Design review of a minibinder against Peptidase S24

The target was Peptidase S24 from Hyphomicrobiales.

Target sequence: MQNQPHERLQEAREKAGFRSAMEAAQHFGWGYSTYASHENGSRGMRLDAARKYARAFGVAPGWLLTGANNDANAPRAVVSIPVIGKVAAGVWMEADGFDVEDEYPLIPAAPSPEYPPERQVAFMVEGPSMNRVLPDGVYAIGVLFQYARNPRHGDVVALRRTRAGLVETTVKRYIEKDGQVLLMPESDDPRFQKPIDMNARESDTQVEVFALVIGSFRPL

Starting binder sequence: SSSSISRRELRKLARAMFRRLISLDREIRKLPGKNDEEREKLEKEFEAAYEIFIQLFREFQRR

Structure prediction before any mutation:
Amino acid sequence: MQNQPHERLQEAREKAGFRSAMEAAQHFGWGYSTYASHENGSRGMRLDAARKYARAFGVAPGWLLTGANNDANAPRAVVSIPVIGKVAAGVWMEADGFDVEDEYPLIPAAPSPEYPPERQVAFMVEGPSMNRVLPDGVYAIGVLFQYARNPRHGDVVALRRTRAGLVETTVKRYIEKDGQVLLMPESDDPRFQKPIDMNARESDTQVEVFALVIGSFRPL
Amino acid sequence: SSSSISRRELRKLARAMFRRLISLDREIRKLPGKNDEEREKLEKEFEAAYEIFIQLFREFQRR
Repeated sequence: MQNQPHERLQEAREKAGFRSAMEAAQHFGWGYSTYASHENGSRGMRLDAARKYARAFGVAPGWLLTGANNDANAPRAVVSIPVIGKVAAGVWMEADGFDVEDEYPLIPAAPSPEYPPERQVAFMVEGPSMNRVLPDGVYAIGVLFQYARNPRHGDVVALRRTRAGLVETTVKRYIEKDGQVLLMPESDDPRFQKPIDMNARESDTQVEVFALVIGSFRPL
Repeated sequence: SSSSISRRELRKLARAMFRRLISLDREIRKLPGKNDEEREKLEKEFEAAYEIFIQLFREFQRR
């Protein structure tokens, strides 16, 4: 047991998407001073309060009170974000086109006022196609576009290209030029200088931008 | 009665869930104009799938 009940309550609130005790209390109709006292530890939670908060935040009340419980419903402190695969220009794969390795390092969430850690995912960068900004072996940190703002000129994005059942997953710079969108490599390697035109009509290739890259992490 | 899911099975489920997330995003982006009811339904499906996806990766990393 490493932390106190009030610290687990704070973790549960943050995991549930409420940025302050006031926001949570207002949302659920709780008395702010009572809730804040439970969360800051100046007042101990009884079982009835723990059950109420646990139901609201989607956790087990036993975990709130004792910390003992490795169940799937207990929130975890988000110390790292998941690595959900690799991005590698020029690598075309069959099947799902997304490779998940057994051994990735712990990747910290990027600091972001807009995108909390629960919405962040990481991709291992393989190869040189973005090596001016994302060298081989770093991790790109991104947000899937259902949760991200729309891409704008100068953003780095993750994308998939699908052709004949093969999938390439890669990252590029999103460039708006002359009313068109180009997806540009940023590399010192001569092999990776050709843009992808999102609006070009190729009957056998589909291009989908699926994540906004908001940061990176270099292990060590 | 069931034993825990293996790491290999967790990986397969996570990959399948990622494909579902991409498919749902595509469907939402294809919706014409203001189709609020169908959009809301698909967005709720996306959120539910995303929570499962993240839980699968957390369990995968725990093992």

All structures and binding effects described here came from computation, and none was measured.

Round 1 made two edits in the binder's first helix, R11K and R15V. Arg11 had rested against the target's Val100, hydrogen bonded to its backbone and formed a salt bridge with Asp102. Arg15 had paired with the target's Asp96 and Asp99 and bonded to the backbone of Phe98. The edited binder was predicted to bind far more tightly and became the working design. Lys11 still lay against Val100, Val15 packed on Phe98 and Asp99, and the binder's Phe18 and Leu21 gained hydrophobic contacts, both reaching the target's Leu144. A compact nonpolar side chain beside Phe98 may have let the helix seat better, although neither edit can be credited alone.

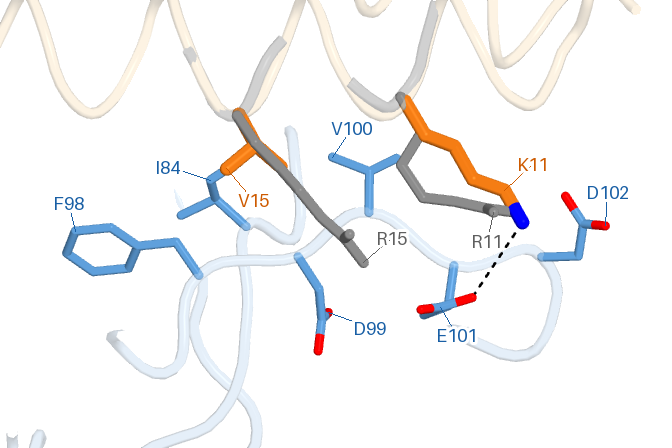
R11K and R15V near target Phe98, Asp99, Val100 and Asp102, with the old binder laid onto the new pose, old side chains gray, new ones orange and target residues blue. Each close-up shows one of several predicted models, with close polar atoms joined by dashes; the text follows the consensus of the predictions, so the two can differ.

Round 2 tried Y50F in the second helix. Tyr50 had packed against the target's Arg119, Leu144 and Tyr147 while hydrogen bonding to the backbone of Glu118 and Arg119. Predicted binding was far weaker, so the tyrosine stayed. Phe50 kept the same packing partners but had no hydroxyl to bond with the backbone. Those bonds probably anchored this helix, and new polar contacts from the binder's Glu47 and Arg58 did not make up for them.

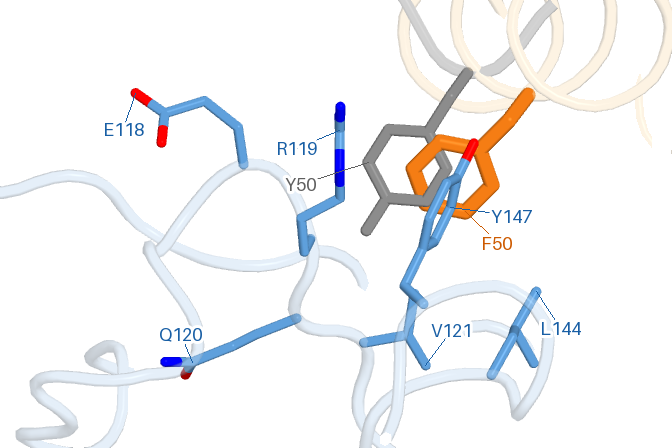
Y50F with target Glu118, Arg119, Leu144 and Tyr147.

Round 3 tested F57Y, further along the same helix, where Phe57 had packed on the target's Ile81 and Pro82. This version was predicted to bind more tightly and took over as the working design. Tyr57 lay against Pro82 and Val100 and hydrogen bonded to the backbone of Val83, while the binder's Gln61 picked up a bond to the target's Ser80. Tyrosine likely suited the site because it could satisfy a backbone polar group without giving up the aromatic ring.

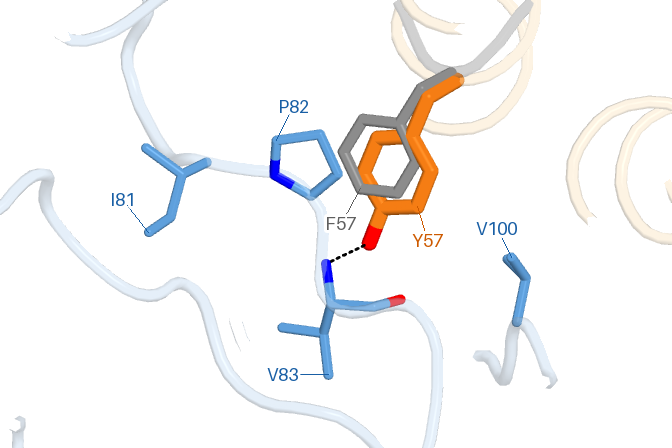
F57Y with target Ile81, Pro82, Val83 and Val100, the old binder laid onto the new pose.

Round 4 changed that position again with Y57R, replacing the tyrosine that touched the target's Pro82 and Val100 and bonded to Val83. The result was predicted to bind much more weakly and was dropped. Arg57 preserved the bond to the Val83 backbone and packed on Ile84, but it left Pro82 and Val100. The binder shifted, and its Val15 came away from the target's Phe98 and Asp99. The hydrogen bond apparently was not enough without a ring against the proline.

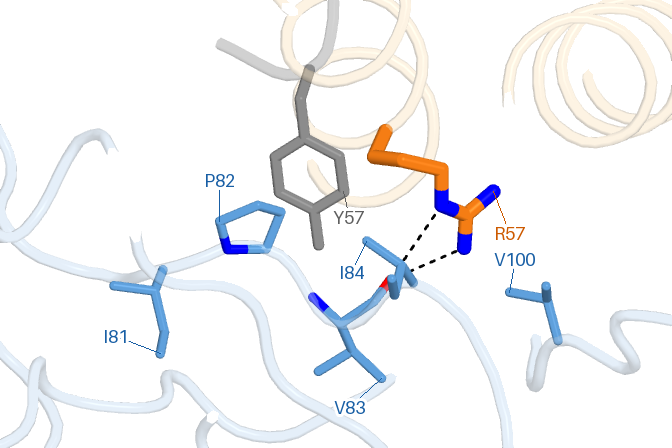
Y57R among target Pro82, Val83, Ile84 and Val100.

Round 5 combined Y57R with F60L. Tyr57 had sat against the target's Pro82, Val83 and Val100, and Phe60 against Val100 and Asp102. The pair was also predicted to bind far more weakly than the working design and was discarded. Arg57 retained only its backbone bond, Leu60 just grazed Asp102, and the binder moved, drawing its Lys11 off the target's Val100. Losing both rings probably left this end poorly supported, but Y57R had been so costly alone that the share due to F60L was unclear.

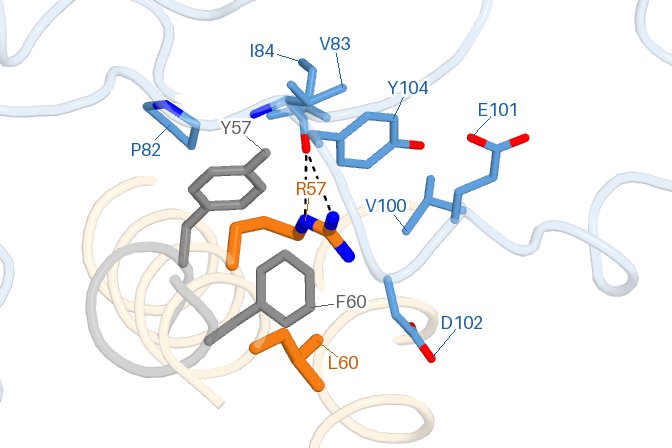
Y57R and F60L near target Pro82, Val83, Val100 and Asp102.

Round 6 paired R7E with E51N. Arg7 had formed a salt bridge with the target's Asp102, whereas Glu51 had no lasting contact. The binder was predicted to bind about as tightly as before, and neither edit was kept. Glu7 placed a negative charge close to Asp102, and Asn51 found no partner. Tolerance of a charge reversal suggested that this salt bridge near the binder's tip contributed little.

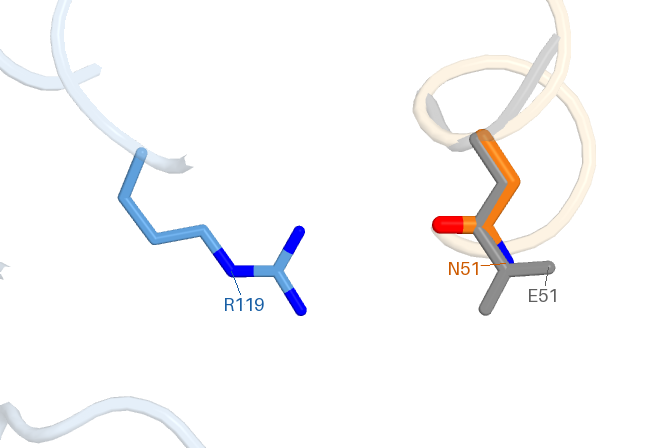
E51N near target Arg119, with the old binder laid onto the new pose.

Round 7 introduced R58Q at a second-helix position where the arginine had only brushed the target's Val78. Predicted binding hardly moved, and the working design stood. Gln58 made similarly faint contact with the target's Arg76, so neither side chain seemed engaged enough to matter.

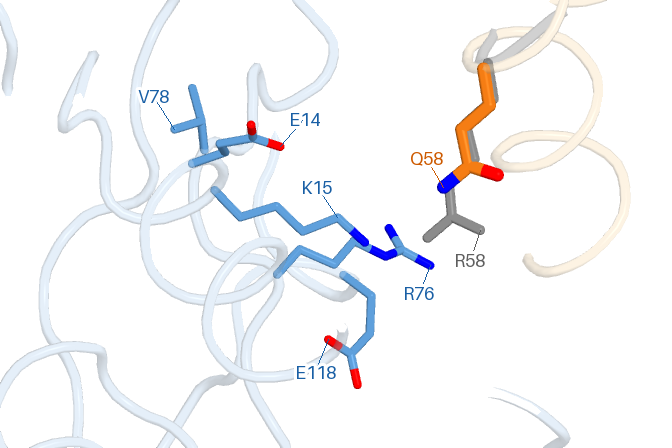
R58Q with target Arg76, Val78 and Glu118.

Round 8 made the edit D25Q in the first helix. Asp25 had packed on the target's Gln146 and hydrogen bonded to its backbone. With glutamine there, the binder was predicted to bind more tightly, and it became the working design. Gln25 bonded to the backbone of Phe145, Gln146 and Phe210 and packed against Phe145 and Gln146. Aspartate is short and ordinarily only accepts hydrogen bonds, whereas glutamine reaches further and can donate as well, which probably matched this stretch of backbone better. The gain came even though the binder's Arg7 and Lys11 lost their salt bridges to the target's Asp102, with Arg7 turning to Glu103.

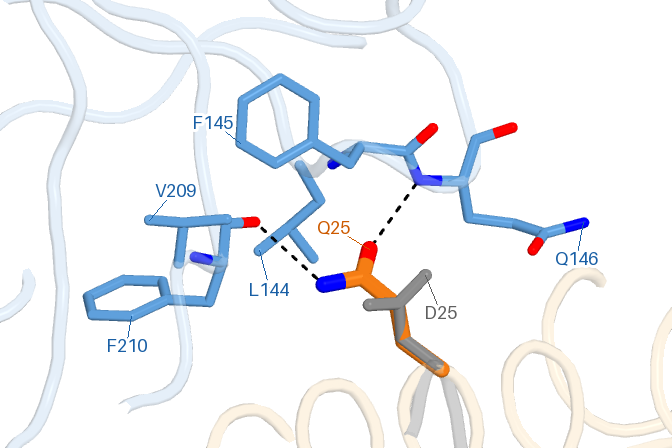
D25Q with target Phe145, Gln146 and Phe210, the old binder laid onto the new pose.

Round 9 tried E47N in the second helix, where Glu47 had a salt bridge to the target's Arg119 and a hydrogen bond to Tyr147. The edit left predicted binding about the same and was not adopted. Asn47 held on to Tyr147 but gave up the salt bridge. That pairing had come and gone in earlier models and was probably dispensable.

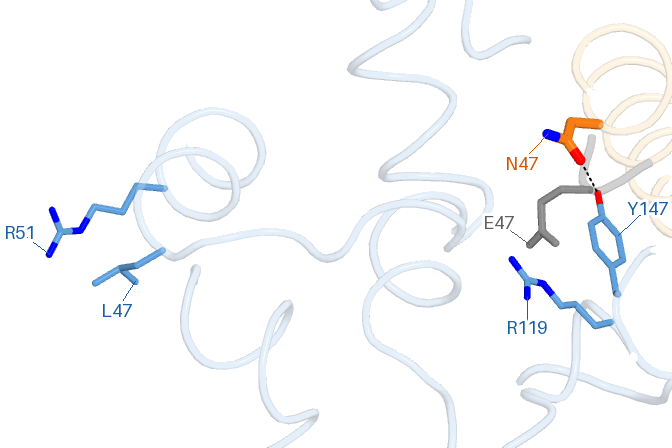
E47N beside target Arg119 and Tyr147.

Round 10 brought together I54L and Q61R. Ile54 had lightly touched the target's Pro82 and Glu118, and Gln61 had bonded to the backbone of Ser80. No clear change in binding was predicted, so both original residues remained. Leu54 was just as loosely engaged, and Arg61 bonded to the backbone of the target's Tyr104 instead. Exchanging one backbone partner for another may have been an even trade.

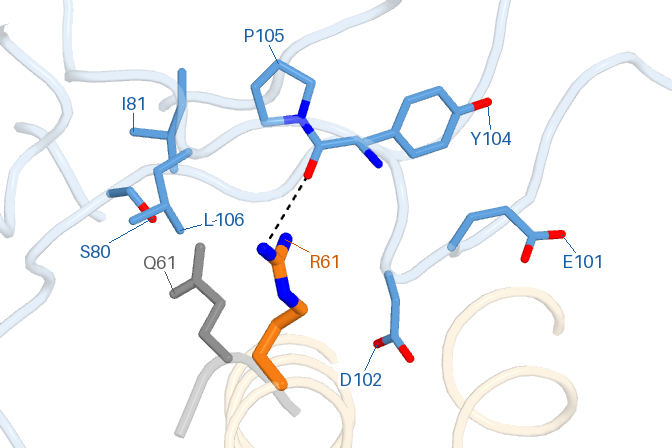
Q61R with target Ser80, Asp102 and Tyr104.

Round 11 tested R7K with E43D. Arg7 had been paired with the target's Glu103, and Glu43 had just reached Gln146. This variant was predicted to bind about as well as the working design and was set aside. Lys7 had no stable partner, while Asp43 hydrogen bonded to Gln146. The loss and gain may have cancelled, or both may have been minor.

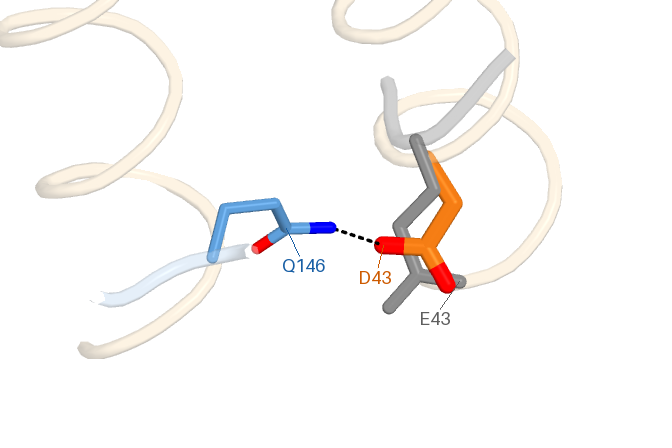
E43D beside target Gln146.

Round 12 applied R8A to an arginine that had packed on the target's Glu101 and formed a salt bridge with it. Binding was predicted to be essentially unchanged, and Arg8 was retained. Ala8 made no regular contact, while the binder's Arg7 switched from the target's Glu103 back to Asp102. Charge pairs along this acidic loop seemed interchangeable, perhaps because water competes well for exposed charges.

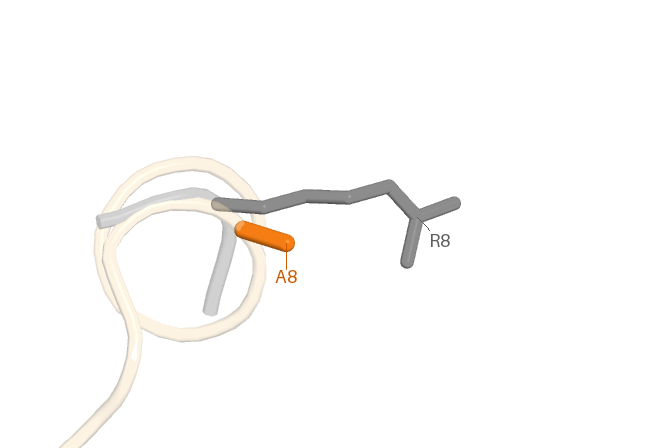
R8A, with the old binder laid onto the new pose and no target residue close enough to draw.

Round 13 tried R58Y, at a position where Arg58 had no consistent contact in the working design. The binder was predicted to bind neither more tightly nor more weakly, and the edit was not kept. Tyr58 packed on the target's Pro82 and bonded to the backbone of Ser80. However, the pose moved, and the binder's Phe18 and Phe53 lost the target's Val121, which may have offset the new contacts.

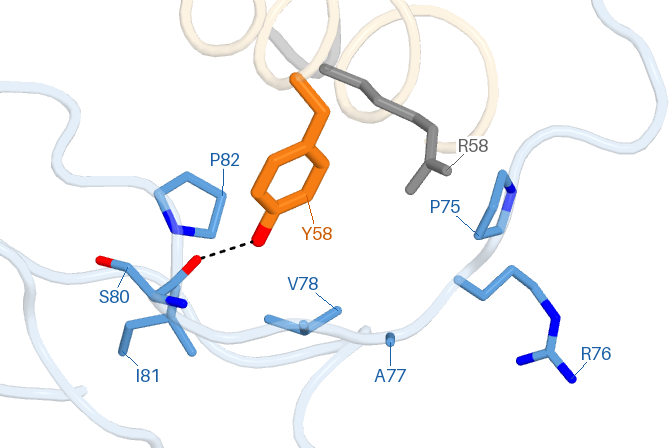
R58Y with target Val78, Ser80, Ile81 and Pro82.

Round 14 made the edit R26A in the first helix. Arg26 had formed a salt bridge with the target's Glu208 while lying near the like charge of Arg160. Predicted binding stayed about level, leaving the working design in place. Ala26 scarcely reached Glu208, and the binder shifted. Removing an attraction and a repulsion together plausibly had little net effect.

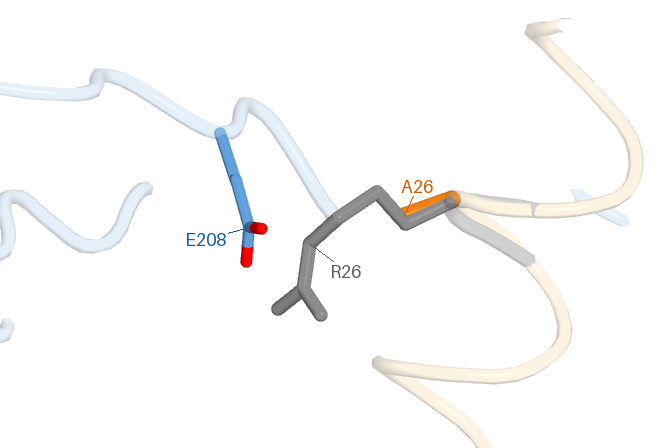
R26A near target Glu208, with the old binder laid onto the new pose.

Round 15 tested D36S in the second helix, where Asp36 had no persistent contact with the target. The variant was predicted to bind much as before and was not carried forward. Ser36 also stayed clear of the target, which likely explained the indifference.

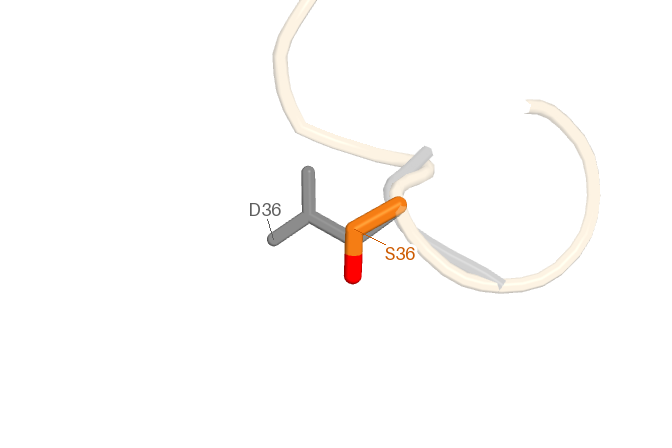
D36S, with the old binder laid onto the new pose and no target residue near enough to show.

Round 16 combined A49S with R58Y, at two positions that had lacked stable target contacts. The pair made no appreciable difference to predicted binding, and neither edit was adopted. Ser49 grazed the target's Arg51, and Tyr58 again packed on Pro82 and bonded to the Ser80 backbone. The binder's Gln61 lost its own bond to that backbone, so the tyrosine may have replaced an interaction more than added one.

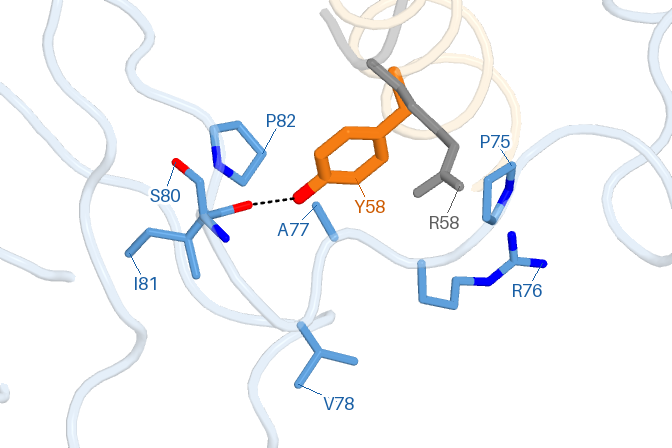
R58Y, made together with A49S, beside target Ser80, Ile81 and Pro82.

The best design overall was the one from round 8, carrying R11K, R15V, D25Q and F57Y. It was predicted to bind far more tightly than the starting binder, with a confidently modelled interface.

Final binder sequence: SSSSISRRELKKLAVAMFRRLISLQREIRKLPGKNDEEREKLEKEFEAAYEIFIQLYREFQRR

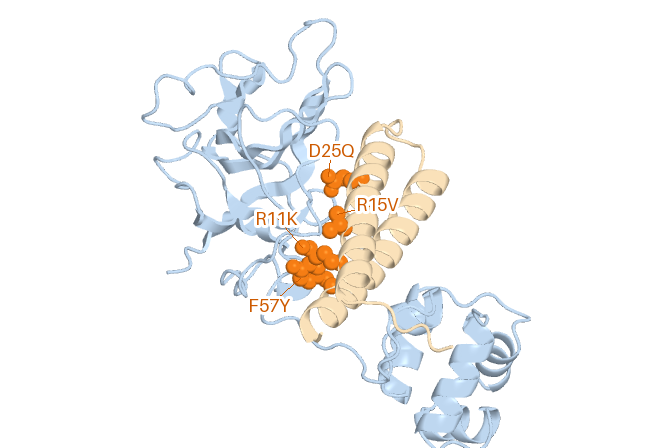
The final complex, with the target pale blue, the binder pale orange and side chains that differ from the start as orange spheres.

For this target, the predictions favored a hydrophobic core flanked by side chains that hydrogen bond to the target's backbone. On the binder, that meant tyrosine at 50 for the backbone of target Glu118 and Arg119, tyrosine at 57 for target Pro82 and Val83, and glutamine at 25 for target Phe145, Gln146 and Phe210. Lysine at 11 and valine at 15 were favored as a pair beside the target's Phe98 and Val100. The binder's Phe18, Leu21, Ile22, Phe46 and Phe53 covered a surface that included the target's Ile84, Val121, Phe123, Leu144 and Phe210, though their importance was inferred from contacts alone because none was edited.

The predictions argued against removing the hydroxyl at binder position 50 or replacing the ring at 57 with arginine. They gave little reason to tune the salt bridges at 7, 8, 26 and 47, or to add a tyrosine at 58, since those changes left predicted binding about where it was.